# Editing a minibinder against an archaeal ArsR family regulator

The target was an ArsR family transcriptional regulator from Archaea.

Target sequence: MSENMCGSETFDGIPEVPDEVGGMVERAGGIDKIVRGLPSEDVLTEKCQIFAALSSSVRLRIMYILAGADLCPSAIKVLTGMSESRISYHLDILEGAGLVKHGPWRRWRIYSLTEEGRAFMYASERSDANAI

Starting minibinder: MPEVPAETLISAFEEAIKKLPGLDPALIRIGFRVLERIKKSPSGRATLLEFIDALFEETGDEFAEQIDRIWKQMKRELRRQ

Modelled complex:
Amino acid sequence: MSENMCGSETFDGIPEVPDEVGGMVERAGGIDKIVRGLPSEDVLTEKCQIFAALSSSVRLRIMYILAGADLCPSAIKVLTGMSESRISYHLDILEGAGLVKHGPWRRWRIYSLTEEGRAFMYASERSDANAI
Amino acid sequence: MPEVPAETLISAFEEAIKKLPGLDPALIRIGFRVLERIKKSPSGRATLLEFIDALFEETGDEFAEQIDRIWKQMKRELRRQ
Repeated sequence: MSENMCGSETFDGIPEVPDEVGGMVERAGGIDKIVRGLPSEDVLTEKCQIFAALSSSVRLRIMYILAGADLCPSAIKVLTGMSESRISYHLDILEGAGLVKHGPWRRWRIYSLTEEGRAFMYASERSDANAI
Repeated sequence: MPEVPAETLISAFEEAIKKLPGLDPALIRIGFRVLERIKKSPSGRATLLEFIDALFEETGDEFAEQIDRIWKQMKRELRRQ
């Protein structure tokens, strides 16, 4: 009845792990290769800013709306029922995170998803398809 | 945006109130209530984004222009600290 999974050799700087995990680390090219593949702290901080921007149902709703069409703030206001100041705040957050951008179209300012914003929406759609 | 102690957010909010004319006293009261909740939370810490999002969630559009001004002013206050 006893399990012998614990008692495996210890990797340098890693707590004792089962043999299966040790094999996975070795196939990945060892601890040094895994650590070398880590992003910098600056990149991690940037990613955290993106997730903070997306941790709002209001901002997610704006992202889904913009995934459907490039829109001016007045159209976003109509579709969301929010005031222009509240829309401006949320768009500022999304733009600061690199998820949306704006540019001129005739006499309007048009907001659209950036490539990074679309990539997050694509990933979200796959997650939605797999959810119960 | 870094997580900071609630006391840091309270200080920045107090400075923002001093510098922003015409804030509705009801909004100011709501702001301090939200900050007290953060202070009493397990971490006692939050980001400015979390605080401002909470203000919008509590009030909807009622104080939207004032909250946007608080957002911008508190960003300036926290950068100086």

Every structure and binding effect described here was predicted by computation, and none was measured.

## Helix 4 and the target's Ser83

The first candidate carried D61N. The binder's Asp61, in helix 4, had rested against the target's Ser83 and hydrogen-bonded to both its side chain and its backbone. The edit gave a large predicted loss, and the model could no longer place the binder reliably. Asparagine is nearly the same size as aspartate and can still form hydrogen bonds, so the missing negative charge was the likely cause.

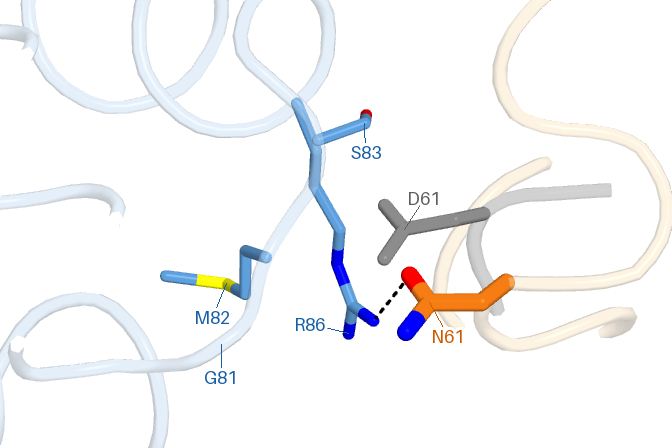
D61N near the target's Met82, Ser83 and Arg86, with the old side chain in gray, the new one in orange and target residues in blue. Dashes in these pictures mark polar contacts in a single prediction; the discussion ignores those that don't recur across predictions.

Candidate 2 combined D61S/D68F. It replaced the same aspartate along with the binder's Asp68, which lay further along helix 4, close to the like charge of the target's Asp92. Predicted binding was much weaker than for the starting design, again without a dependable bound structure. Losing the carboxylate at 61 could explain this alone, so the result said little about phenylalanine at 68.

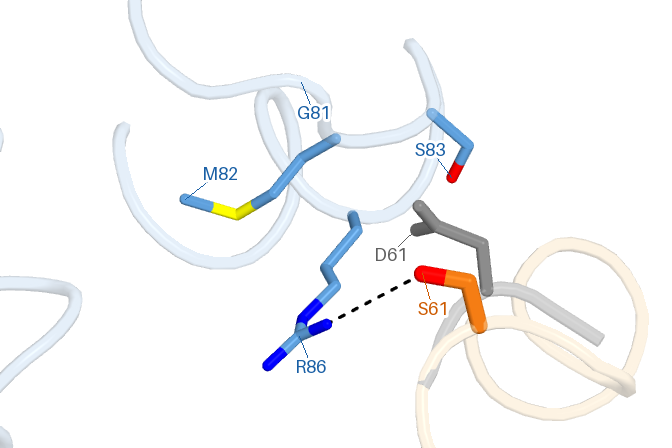
D61S beside the target's Met82, Ser83 and Arg86.

## Helix 3 and the surface around the target's Tyr89

Next came F56W/A64V/D68N. The binder's Phe56, in helix 3, had lain against the target's Arg86 and Tyr89, Ala64 had grazed the target's Ser83, Ser85 and Arg86, and Asp68 had sat near the target's Asp92. Together the edits were predicted to impair binding severely, and the binder's position became uncertain. The larger side chains at 56 and 64 may have crowded the interface, but no edit could be singled out.

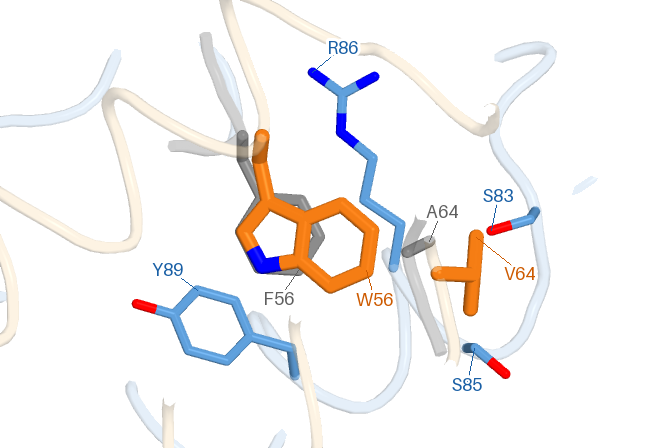
F56W and A64V with the target's Ser83, Ser85, Arg86 and Tyr89.

Candidate 4 made one edit in helix 3, L49T, where leucine had touched the target's Ala52 and Ile93. This was predicted to be helpful. The binder's Thr49 gave up the alanine contact, stayed against Ile93 and gained a backbone hydrogen bond to the target's Tyr89. A shorter side chain plausibly let the helix settle closer while still reaching the isoleucine. This became the best design so far.

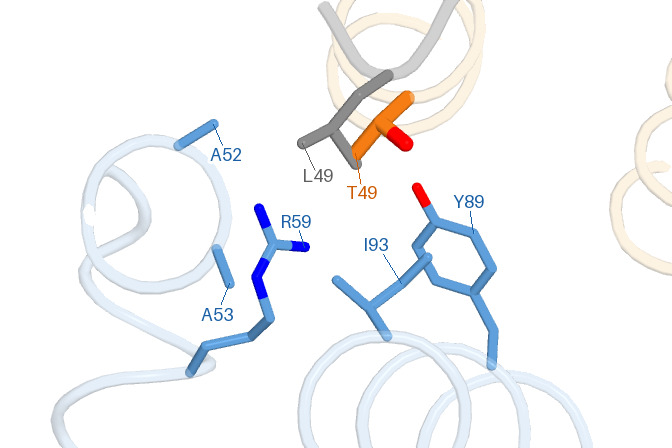
L49T among the target's Ala52, Arg59, Tyr89 and Ile93.

## The acidic and aromatic face of helix 4

D61E/D68F was built on the Thr49 design. There, the binder's Asp61 hydrogen-bonded to the target's Ser83 and touched Met82, while Asp68 only skimmed the target's Ser85 and Tyr89. The modelled interaction got stronger, and both edits were carried forward.

The binder's Glu61 kept the aspartate's contacts and added a salt bridge to the target's Arg86. Phe68 lay across the target's Ser85, Ser88 and Tyr89, and the binder's unedited Glu65 picked up a hydrogen bond to Ser85. Glutamate probably offered the same useful charge with more reach, while the ring covered a surface that aspartate had hardly used. Their shares of the gain could not be separated, although D68F's presence here pointed further toward D61S as the trouble in candidate 2.

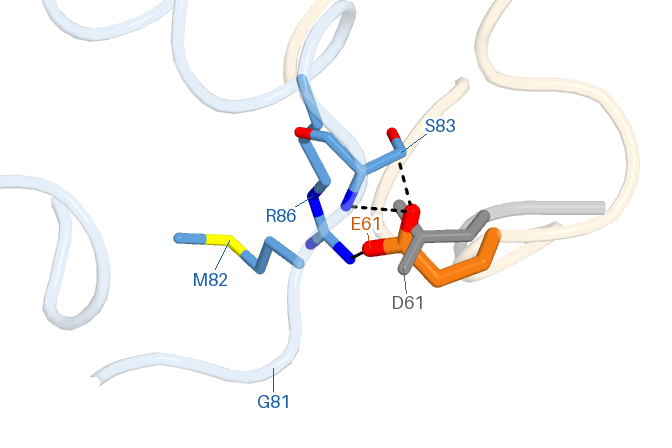
D61E with the target's Met82, Ser83 and Arg86.

Candidate 6 tried R80K near the binder's C-terminus, where arginine had made no lasting contact with the target. The edit was predicted to be harmless, with binding about level with the best design so far. Lysine kept the positive charge and also stayed clear of the target, which fit the lack of change. It was not kept.

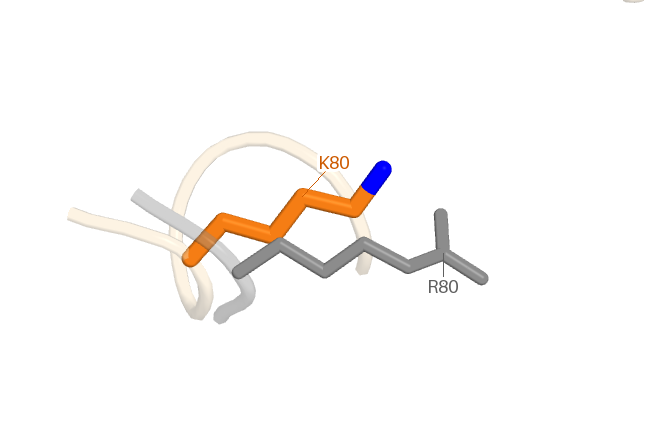
R80K, with no target residue near enough to be drawn.

Candidate 7 carried R29E/G60P/E65D. The binder's Arg29, in helix 2, had no stable target contact, Gly60 in the loop before helix 4 brushed the target's Arg86, and Glu65 hydrogen-bonded to the target's Ser85. The result was a predicted gain, and all three edits entered the best design so far.

Asp65 preserved the bond to Ser85, neither Glu29 nor Pro60 held a contact with the target, and the binder's Glu61 lost touch with the target's Met82. These contacts did not explain the gain. Proline might have stiffened the loop, or the shorter acid might have held its hydrogen bond more steadily, but neither idea was tested separately.

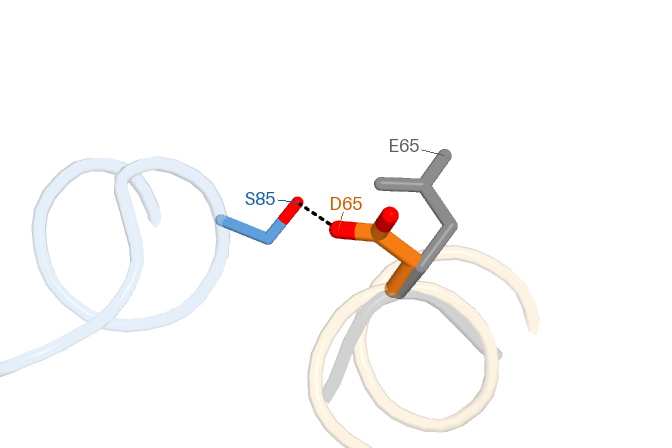
E65D next to the target's Ser85.

E61W/W71N changed two helix 4 residues. The binder's Glu61 had bonded to the target's Ser83 and Arg86, and Trp71 had leaned on the target's Tyr89 and Asp92. Predicted binding was far weaker, and no trustworthy complex emerged. Tryptophan cannot supply a carboxylate's charge, and asparagine offers little of an indole ring's surface, so either edit could have been responsible.

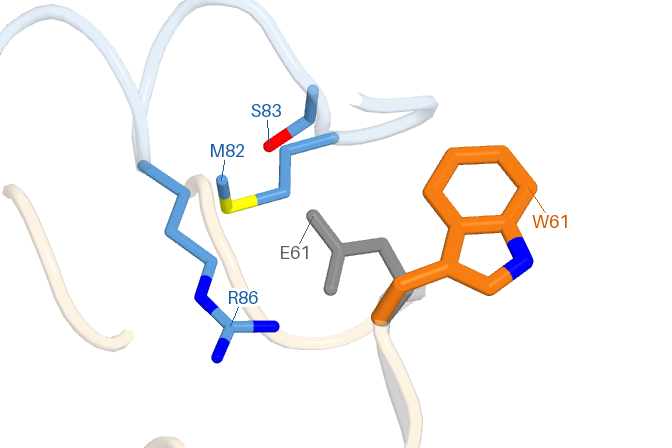
E61W laid onto the earlier design's pose, near the target's Met82, Ser83 and Arg86.

## Both helices around the target's Arg59 and Tyr89

Candidate 9 was D53A/F56N/A64Q. The binder's Asp53 had formed a salt bridge with the target's Arg59 and both touched and hydrogen-bonded to Tyr89. Phe56 had covered the target's Arg86 and Tyr89, and Ala64 had lightly met its Ser83 and Ser85. The set was predicted to be very harmful, leaving the binding mode unresolved. It removed a charge and a ring from helix 3 while lengthening a side chain in helix 4, and any of these may have mattered.

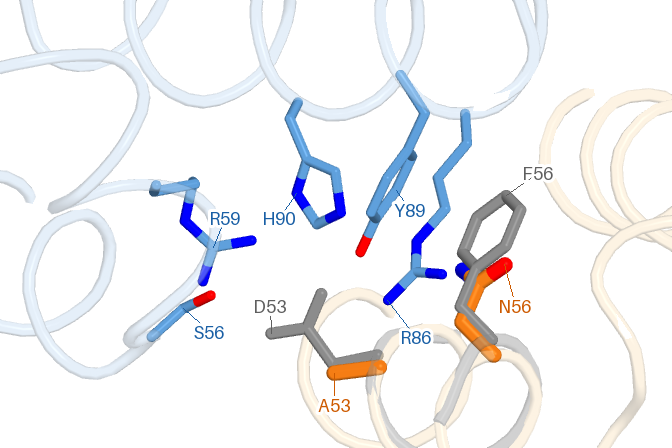
D53A and F56N superimposed on the earlier design's pose, with the target's Arg59, Arg86, Tyr89 and His90.

In I52F/D65E/F68I, the binder's Ile52 had rested on the target's Tyr89, Asp65 had bonded to the target's Ser85, and Phe68 had spanned Ser85, Ser88 and Tyr89. The modelled interaction got much weaker. Phe52 and Glu65 kept their predecessors' partners, and the binder's Asp53 added a backbone hydrogen bond to Tyr89, but Ile68 no longer reached Ser88. A branched side chain may cover this patch less well than a flat ring, though so small a contact change did not fully account for the loss.

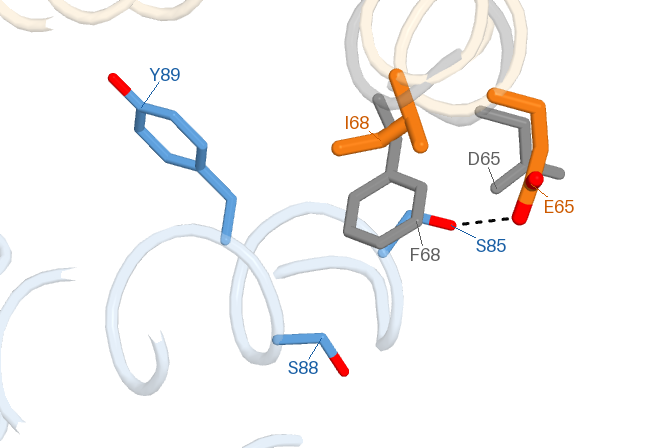
F68I and D65E facing the target's Ser85, Ser88 and Tyr89.

Candidate 11 brought together D53E/F68W/W71I. The binder's Asp53 had engaged the target's Arg59 and Tyr89, Phe68 its Ser85, Ser88 and Tyr89, and Trp71 its Tyr89 and Asp92. A large predicted loss followed, with no reliable placement of the binder. Each edit kept the broad chemical class but changed size or shape, suggesting that the fit around Tyr89 depended on more than being acidic or hydrophobic.

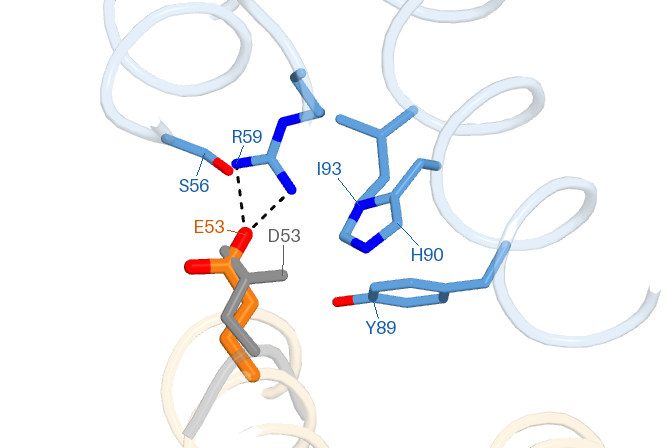
D53E with the target's Ser56, Arg59, Tyr89, His90 and Ile93.

E61S/F68H replaced the binder's glutamate at the target's Ser83 and Arg86, and its phenylalanine over Ser85, Ser88 and Tyr89. These edits were predicted to impair binding greatly. Ser61 held no lasting contact and His68 missed Ser88, although the binder's Trp71 now touched the target's Ile93. Serine was probably too short, as well as uncharged, to replace the glutamate. That agreed with every earlier removal of the acid at 61, though histidine may have added to the loss.

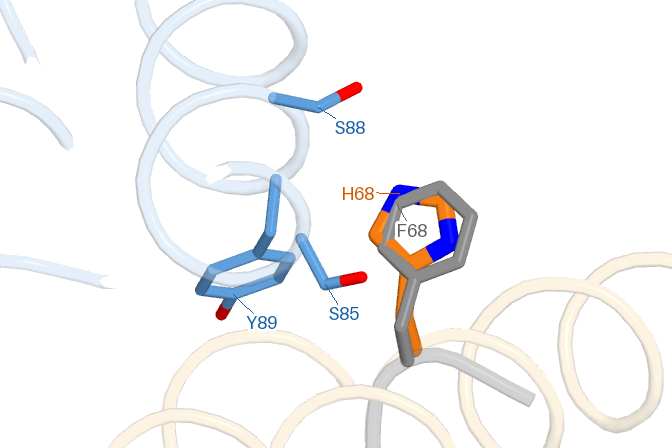
F68H against the target's Ser85, Ser88 and Tyr89.

Candidate 13, I52L/W71F, altered two binder residues that had pressed on the target's Tyr89, with Trp71 also touching the target's Asp92. Predicted binding was weaker than for the best design so far. Leu52 still met Tyr89, Phe71 kept both partners and added the target's Ile93, and the binder's Asp53 gained a backbone hydrogen bond to Tyr89. The contacts offered no clear explanation, though the new shapes may have fitted less snugly.

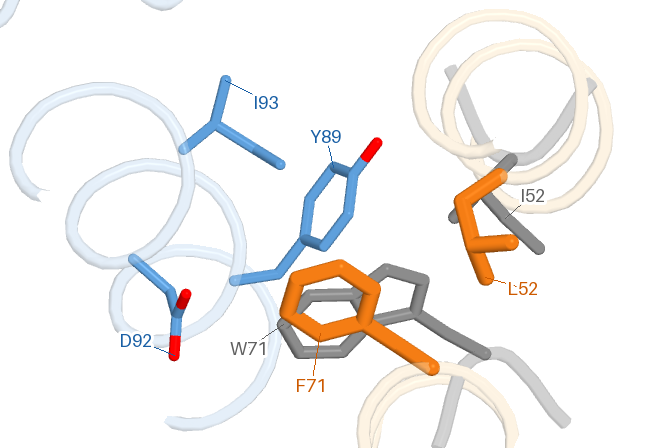
W71F and I52L around the target's Tyr89, Asp92 and Ile93.

Then came T49A/A64S/D65E. The binder's Thr49 had touched the target's Ile93 and bonded through its backbone to Tyr89, Ala64 had grazed the target's Ser83 and Ser85, and Asp65 had bonded to Ser85. The combination was predicted to be harmful. Ala49 kept the backbone bond but lost Ile93, and Glu65 only brushed Ser85. Ser64 gained a hydrogen bond to Ser83, and the binder's Trp71 reached Ile93, but these apparently did not compensate. Alanine may have been too small at 49, although that edit was not isolated.

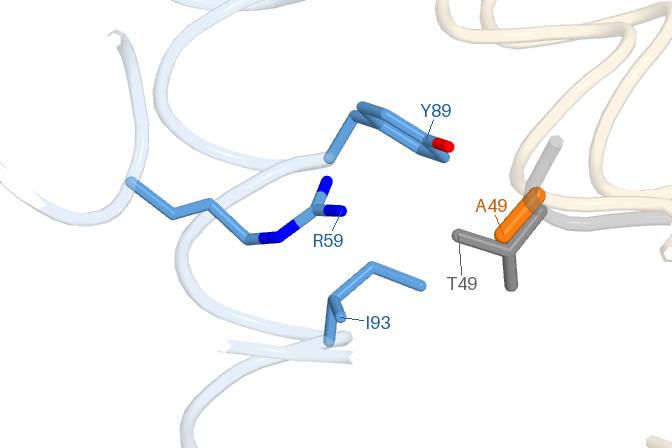
T49A near the target's Arg59, Tyr89 and Ile93.

Candidate 15 carried I52S/F56H/D65L. The binder's Ile52 and Phe56 had both contacted the target's Tyr89, with Phe56 also on Arg86, and Asp65 had bonded to the target's Ser85. The predicted loss was large, and the model settled on no convincing arrangement. The edits put polar groups at two packing positions and a hydrocarbon at a hydrogen-bonding one, so several mismatches probably contributed.

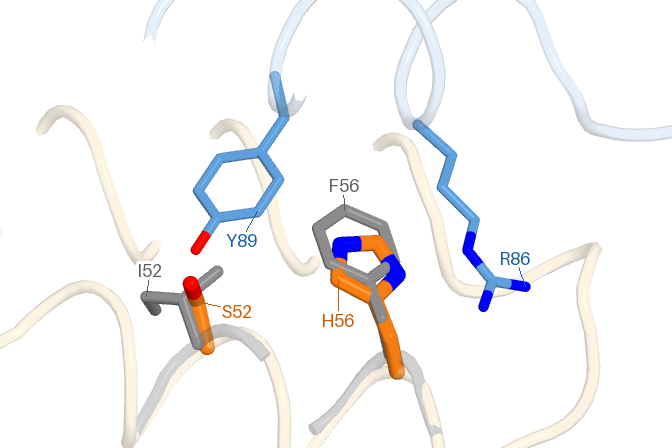
F56H and I52S placed on the earlier design's pose, beside the target's Arg86 and Tyr89.

D53E was then tried alone, lengthening the binder's acid that engaged the target's Arg59 and Tyr89. The modelled interaction became far weaker. Glu53 kept all of the aspartate's contacts, but elsewhere the binder's Thr49 lost its backbone bond to Tyr89 and Phe68 lost the target's Ser85. The binder's Trp71 gained a hydrogen bond to the target's Asp92 and a contact with Ile93.

The extra methylene seemed to shift the whole binder, and this edit might have been enough to explain candidate 11. The same aspartate-to-glutamate swap had been part of a predicted gain at 61, so the preferred length of an acid appeared to depend on its site.

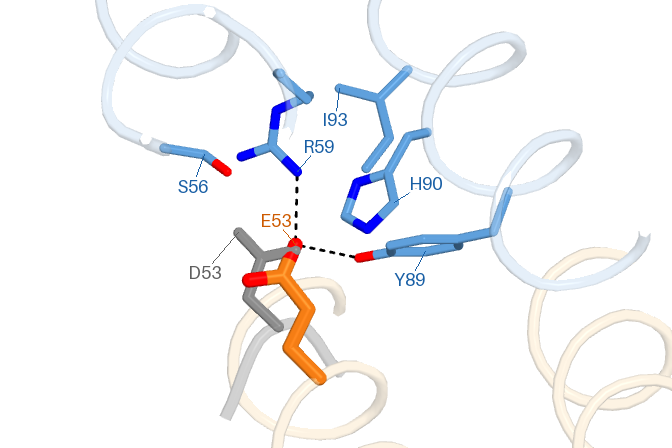
D53E amid the target's Ser56, Arg59, Tyr89, His90 and Ile93.

## The aromatic end of helix 4 and its neighbors

Candidate 17 was F63Y/F68N/W71Y. The binder's Phe63 had no persistent target contact, Phe68 had covered the target's Ser85, Ser88 and Tyr89, and Trp71 had met its Tyr89 and Asp92. The edits were predicted to impair binding. Tyr63 remained out of contact, and Asn68 only skimmed the old patch. Tyr71 kept the tryptophan's partners, reached the target's Ile93 and hydrogen-bonded to Asp92. Thinner packing at 68 plausibly outweighed those additions.

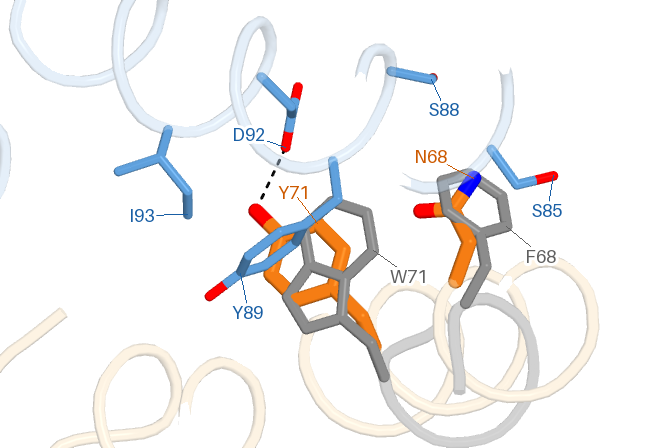
W71Y and F68N with the target's Ser85, Ser88, Tyr89, Asp92 and Ile93.

A64K/D65V/W71H changed the binder's alanine beside the target's Ser83 and Ser85, its aspartate bonded to Ser85, and its tryptophan on the target's Tyr89 and Asp92. Predicted binding was much weaker, and the bound position was left in doubt. Lysine brought bulk and positive charge near the target's Arg86, valine's side chain could not hydrogen-bond, and histidine offered a smaller ring. Any of them could have disturbed the interface.

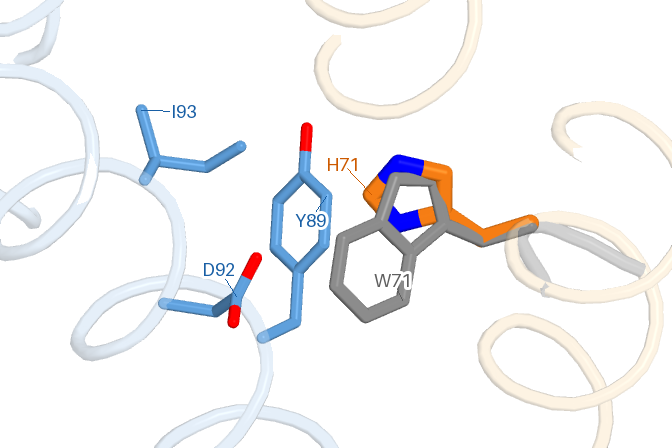
W71H overlaid on the earlier design's pose, by the target's Tyr89, Asp92 and Ile93.

Candidate 19 made the single edit I52Y, where the binder's isoleucine had sat against the target's Tyr89. It was predicted to be very harmful. Tyr52 still touched Tyr89, and the binder's Asp53 gained a backbone hydrogen bond to it, so the contacts alone did not reveal the cause. Since phenylalanine, leucine and serine at 52 had also appeared only in predicted losses, the site may have suited isoleucine's compact, branched shape.

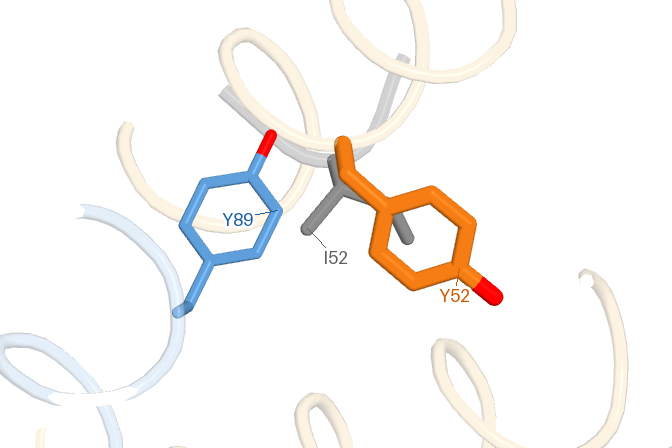
I52Y beside the target's Tyr89.

## The interface as a whole

The best design overall was candidate 7, which differed from the start by R29E/L49T/G60P/D61E/E65D/D68F. Its predicted binding was far stronger than the starting design's, and its interface was modelled with confidence.

Final minibinder: MPEVPAETLISAFEEAIKKLPGLDPALIEIGFRVLERIKKSPSGRATLTEFIDALFEETPEEFADQIFRIWKQMKRELRRQ

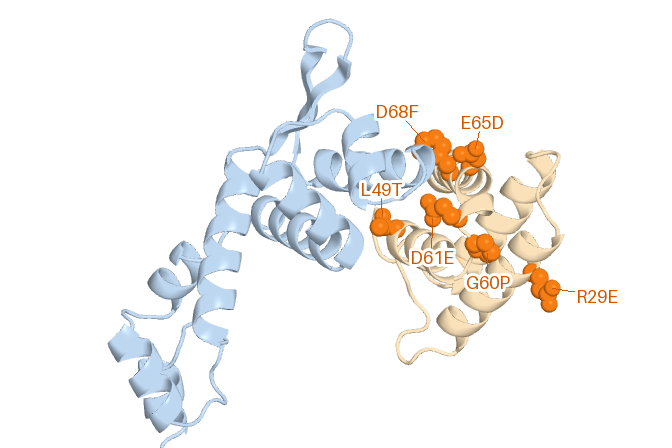
The whole final complex, with the target in pale blue, the binder in pale orange and the side chains that differ from the start as orange spheres.

The predictions favored a binder that surrounded the target's Tyr89 with closely fitted side chains. On helix 3, that meant a compact threonine at 49 reaching the target's Ile93, isoleucine at 52 and phenylalanine at 56. On helix 4, it meant phenylalanine at 68 over the target's Ser85, Ser88 and Tyr89, and tryptophan at 71 against Tyr89 and Asp92.

Around that core, the predictions favored acids of the appropriate length. The binder's short Asp53 paired with the target's Arg59, the longer Glu61 joined Ser83 and Arg86, and Asp65 bonded to Ser85. The binder's Glu57, which was never edited, also formed a salt bridge with Arg86.

The clearest things to avoid, each predicted to be harmful as a single edit, were neutralizing the acid at 61, lengthening the acid at 53 and putting tyrosine at 52. Replacing Phe56, Phe68 or Trp71, or enlarging Ala64, also accompanied predicted losses, but only in combination with other edits. Several candidates with weaker predicted binding gained hydrogen bonds, so a new contact seemed to be worth little unless the rest of the fit was preserved.